The site on the bacterial REDY-like protein HapK poses a mixed chemical problem. Its helices and strands present aromatic and aliphatic side chains alongside asparagine and glutamine amides, so a binder has to cover nonpolar surface without leaving polar groups buried and unpaired. The binder here is a nanobody, and each chain is numbered sequentially as shown, without an antibody numbering scheme. All structures and binding effects below are computed, not measured.

Target sequence: MKERTLIVLFNLKDGVSEKDYEKWAKEVDIPIAGSLKSVRDFKLYRTEGIFGSDAVPPYQYIEVLDISDFDSLPNDIASEPKMNDVANKFQSLADSPIFLVTERFAG

Starting nanobody: QLQLVESGGGLVQAGGSMRLSCAASRNIGLDAVGWHRQAPGKQRELVAKIVGDITDYADSVKGRFTISRDNTKNTVYLQMNSLKVEDTAVYYCAARNLLIGQEYWGQGTQVTVSS

The first variant changes G to S at position 52 and I to F at position 54, both in CDR2, and scores below the starting design. The original residues only graze the target, G52 at P74 and N75, and I54 at N75, A78 and S79. The variant cannot be placed reliably, so contacts offer no explanation. The start remains the working design.

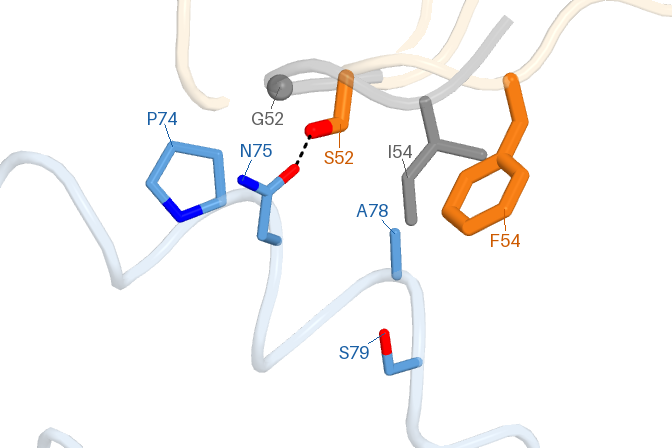
G to S at position 52 and I to F at position 54, with old side chains in gray, new ones in orange and target P74, N75, A78 and S79 in blue. Here and below, any dashes link polar atoms that lie close in one sampled model; some don't hold up in repeat predictions, and the text doesn't count them.

Changing D to T at position 53 in CDR2 and I to N at position 100 in CDR3 is predicted to boost binding. T53 keeps the aspartate's backbone and side-chain hydrogen bonds to target N75, while N100 retains contact with target F99 but gives up target F90. Removing a charge at the interface may help, although the two effects cannot be separated. Both mutations enter the working design.

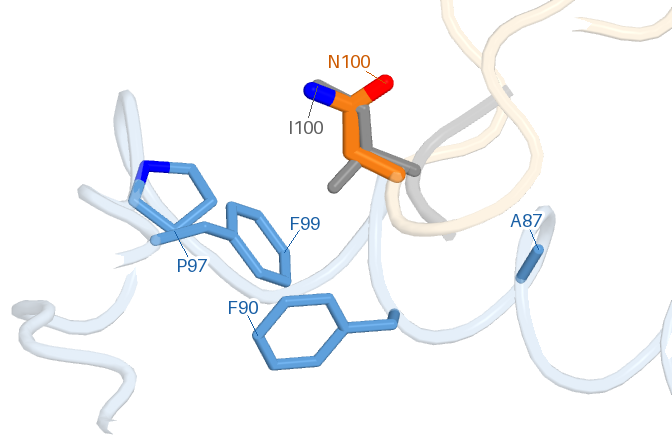
I to N at position 100, with target A87, F90, P97 and F99.

A CDR3 variant with R to N at position 96 and L to F at position 99 is far less likely to bind, by the model. In the working design, R96 hydrogen-bonds to target N84 and N88, and L99 rests against target F99. No dependable pose emerges for the variant, possibly because asparagine is too short to reach the arginine's partners. Neither mutation is kept.

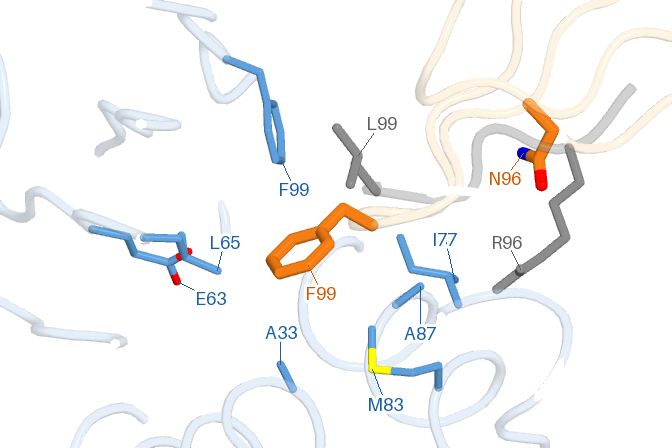
R to N at position 96 and L to F at position 99, with target residues including I77, M83, A87 and F99.

Also in CDR3, L to M at position 98 with Q to L at position 102 is predicted to destabilize the complex. Methionine covers target P74 and I77 as leucine does, but L102 can only lie against target Q91, where glutamine forms a hydrogen bond. That lost bond is a plausible cost, and the pair is set aside.

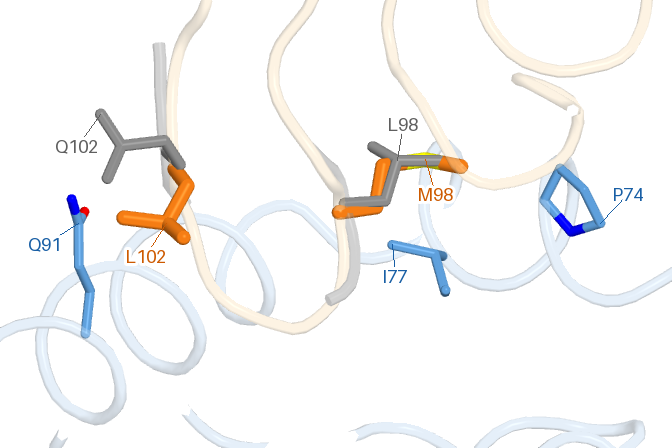
L to M at position 98 and Q to L at position 102, with target P74, I77 and Q91.

With L to F at position 30 in CDR1, the nanobody is expected to be a stronger binder. L30 touches target F70 and P74 in the working design, and F30 also reaches target L73, suggesting that the larger ring covers this nonpolar patch more fully. Elsewhere, binder I54 gains contact with target A78, and binder R96 loses its bond to target N84. F30 is carried forward.

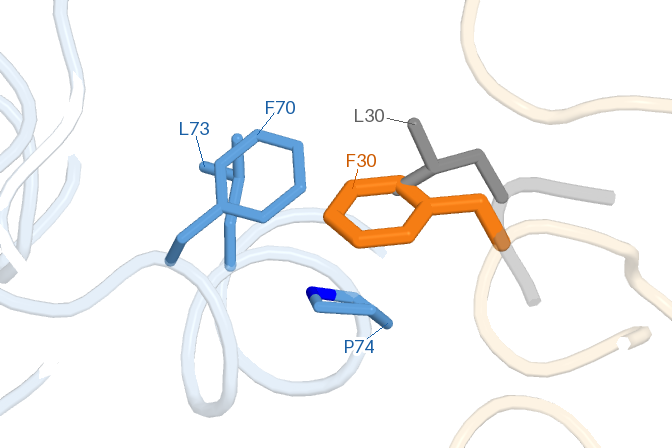
L to F at position 30, with target F70, L73 and P74.

Combining L to F at position 99 with N to H at position 100 scores about level with the working design. The new phenylalanine keeps contact with target F99 and adds target F70 and L73, while binder I54 picks up target N75. H100, however, only brushes target Q91 and F99, where N100 makes a backbone hydrogen bond and a packing contact, respectively. Gains and losses may cancel, and the working design is unchanged.

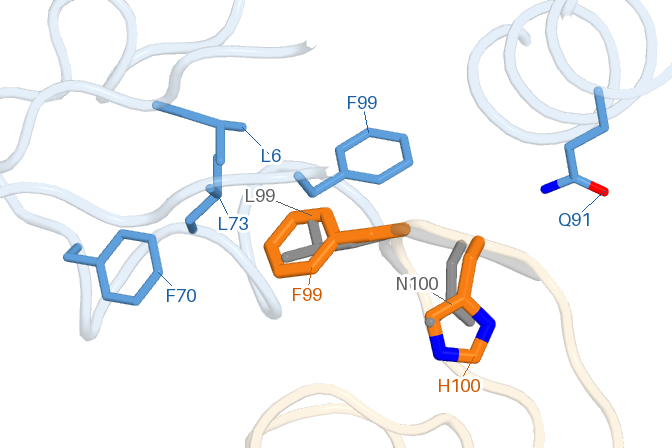
L to F at position 99 and N to H at position 100, with target L6, F70, L73, Q91 and F99.

Mutating V to Y at position 51 in CDR2 and L to N at position 99 is predicted to diminish binding sharply. V51 ordinarily sits against target A78 and L99 against target F99, but the variant has no well-defined placement. Tyrosine may crowd the helix, and asparagine may be too polar for its aromatic neighbour. Both are dropped.

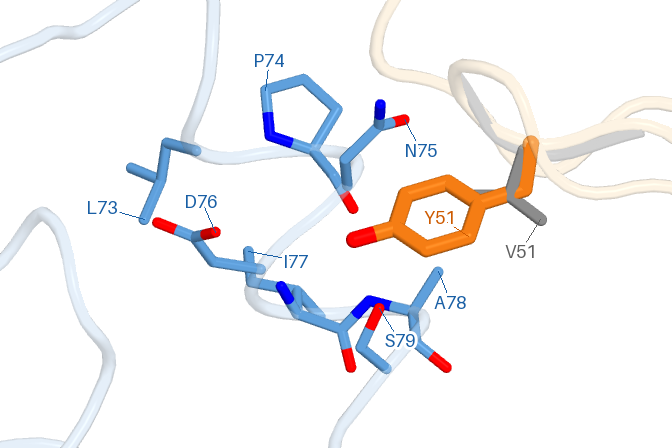
V to Y at position 51, laid onto the earlier design's pose, with target L73 through S79.

In CDR1, G to M at position 29 with F to D at position 30 scores far below the working design and is not retained. Position 29 stays at the fringe of target P74. D30 only skims target F70 and P74, losing the ring's close contact with these residues and target L73. A short, charged side chain probably suits this oily patch poorly, though methionine may share the cost.

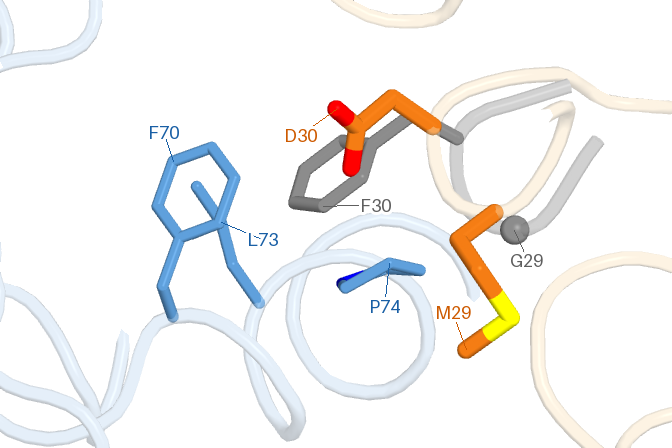
G to M at position 29 and F to D at position 30, with target F70, L73 and P74.

Changing F to L at position 30 and N to I at position 100 restores two starting residues and is expected to give a weaker binder. L30 here meets target F70, L73 and P74, as the ring does. I100 keeps target F99 and trades the backbone bond to target Q91 for contact with target F90. Binder I54 shifts from target A78 to N75, and binder R96 and Q102 regain bonds to target N84 and Q91. These contacts do not readily explain the decline. F30 and N100 stay.

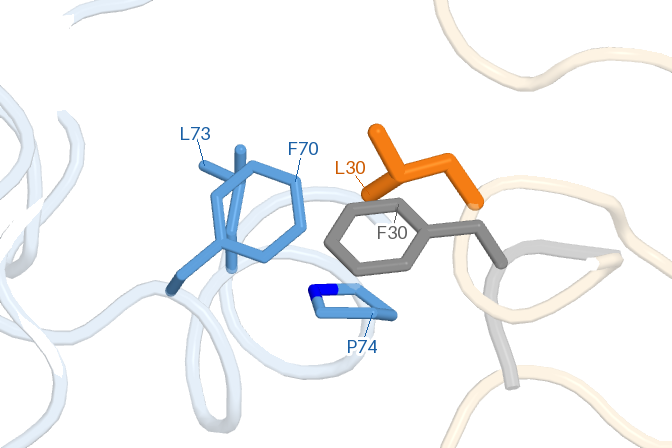
F to L at position 30, with target F70, L73 and P74.

On its own, G to I at position 29 makes the nanobody less likely to bind, by the model. Either residue scarcely reaches target P74, and binder I54 gains contact with target N75, so the interface shows no evident penalty. Glycine, which is retained, may allow a loop shape that a branched residue resists.

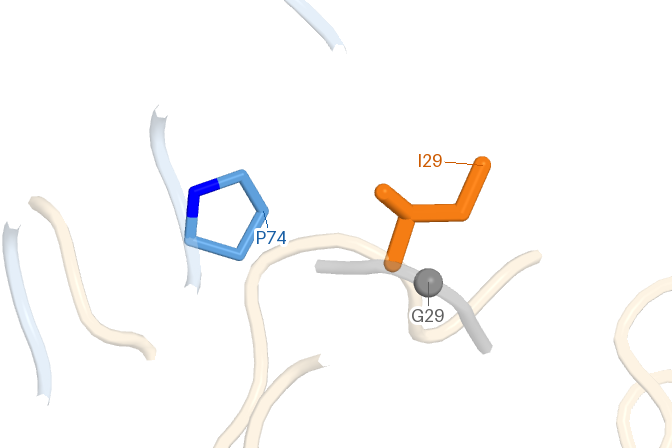
G to I at position 29, with target P74.

Pairing G to V at position 29 with T to H at position 53 is predicted to destabilize the complex greatly. G29 is marginal to target P74, whereas T53 hydrogen-bonds to target N75, and the variant yields no trustworthy pose. Histidine may not fit that bonding geometry, and valine may constrain CDR1. Neither is adopted.

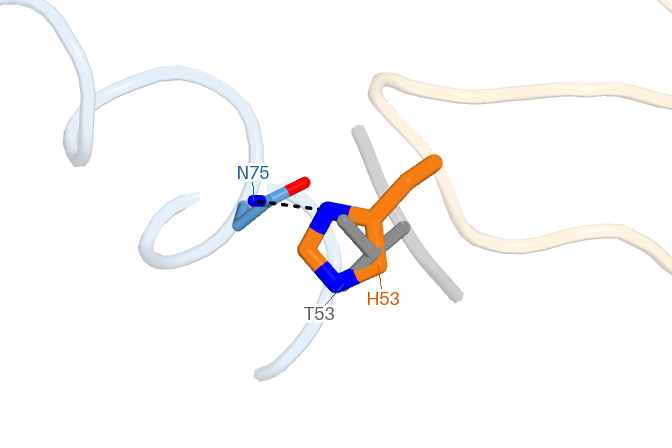
T to H at position 53, with target N75.

A variant carrying F to P at position 30 and L to V at position 99 is expected to be a much weaker binder. Its placement is uncertain, but both mutations shrink residues that meet nonpolar surface: F30 on target F70, L73 and P74, and L99 on target F99. Proline could also distort the loop. The working design stands.

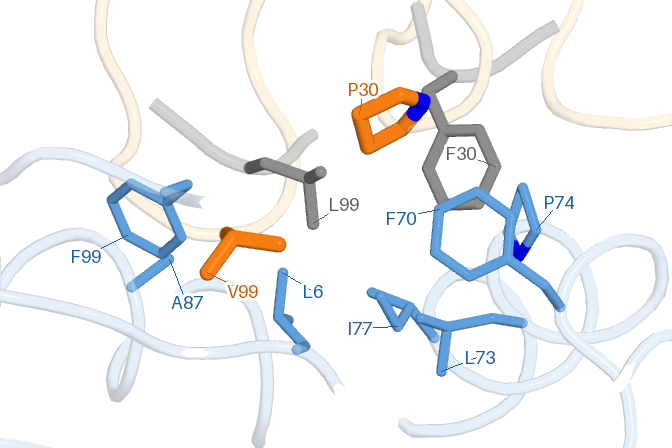
F to P at position 30 and L to V at position 99, with target residues including F70, L73, P74 and F99.

Changing F to L at position 30 and T to I at position 53 scores far below the working design, and the pair is discarded. No reliable pose is found. Isoleucine lacks the hydroxyl that threonine offers target N75, which may compound the loss of the ring from target F70, L73 and P74.

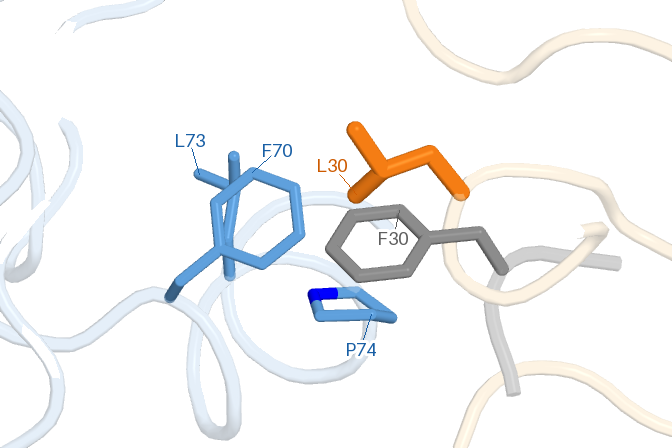
F to L at position 30, with target F70, L73 and P74.

In CDR2, V to D at position 51 with T to D at position 53 is predicted to diminish binding severely. The contacts of V51 with target A78 and T53 with target N75 give way to an unresolved pose. Since the starting design accommodates D53, the likelier problem is a buried charge at position 51 or repulsion between the nearby aspartates. Neither is kept.

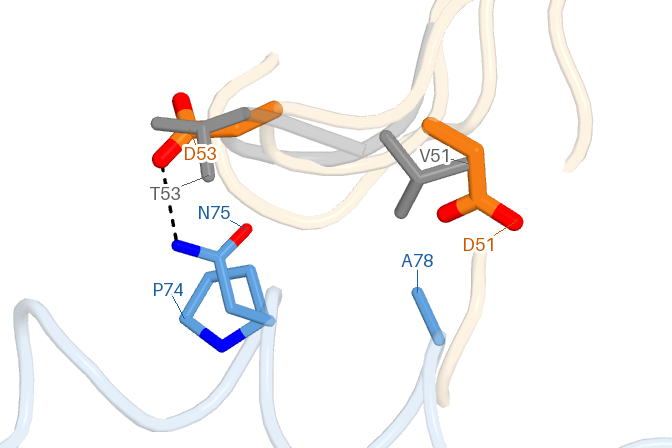
V to D at position 51 and T to D at position 53, with target P74, N75 and A78.

Mutating V to I at position 51 and N to F at position 97 in CDR3 is predicted to stabilize the complex greatly. I51 keeps valine's contact with target A78, and F97 settles against target F99, whereas N97 has no consistent partner. Binder I54 moves from target A78 to N75, while binder R96 and Q102 recover hydrogen bonds to target N84 and Q91. Added nonpolar burial is a reasonable explanation, though neither mutation is tested alone. Both join the working design.

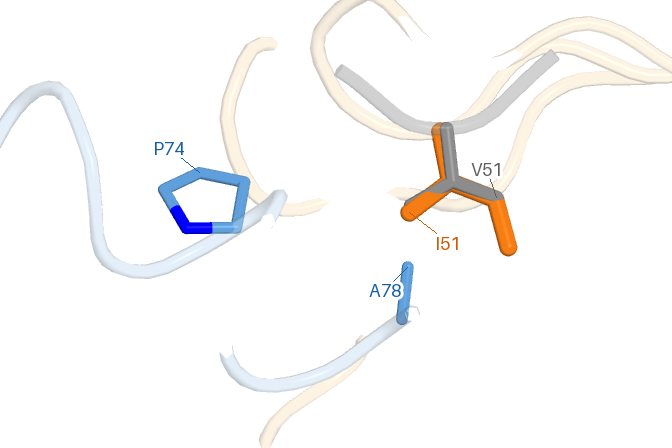
V to I at position 51, with target P74 and A78.

With F to L at position 97 and G to S at position 101, the nanobody is far less likely to bind, by the model. F97 lies against target F99, and G101 passes lightly by target A87, N88 and Q91. The variant cannot be positioned with confidence, which may reflect the lost aromatic contact, a need for glycine in the loop, or both. It is not carried forward.

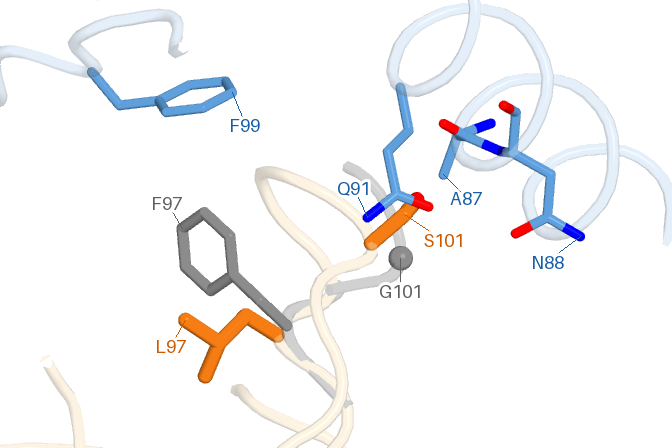
F to L at position 97 and G to S at position 101, laid onto the earlier design's pose, with target A87, N88, Q91 and F99.

The best design overall differs from the start by carrying F30, I51, T53, F97 and N100. It scores far above the starting nanobody, and its interface is predicted with confidence.

Final sequence: QLQLVESGGGLVQAGGSMRLSCAASRNIGFDAVGWHRQAPGKQRELVAKIIGTITDYADSVKGRFTISRDNTKNTVYLQMNSLKVEDTAVYYCAARFLLNGQEYWGQGTQVTVSS

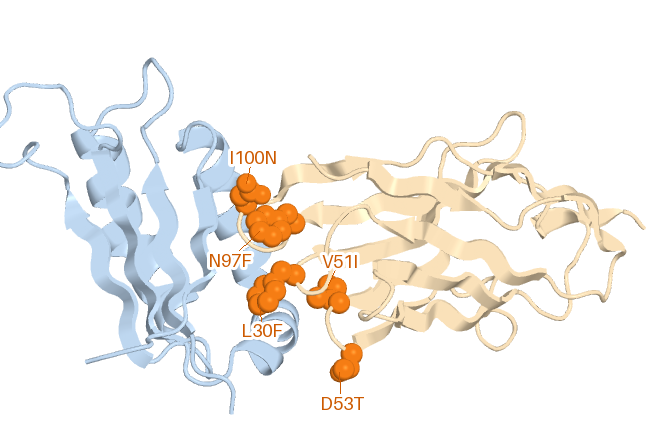
The whole final complex, with the target in pale blue, the binder in pale orange and side chains that differ from the start as orange spheres.

For this target, the predictions favor nonpolar contact from all three loops, bordered by hydrogen bonds. Phenylalanine at binder position 30 covers target F70, L73 and P74, and a branched aliphatic residue at position 51 meets target A78. In CDR3, L98 lies on target P74 and I77, while F97, L99 and N100 gather around target F99. The target's amides are best served by polar partners: binder T53 for N75, with I54 packed alongside, the long R96 for N84 and N88, and Q102 for Q91.

The predictions also favor keeping glycine at position 29 and, less certainly, at positions 52 and 101. Although the evidence comes from paired mutations, they argue against aspartate or proline at position 30, charge or a bulky ring at 51, smaller or polar residues at 99, removal of the ring at 97, and side chains at 53, 96 or 102 that cannot maintain the hydrogen bonds.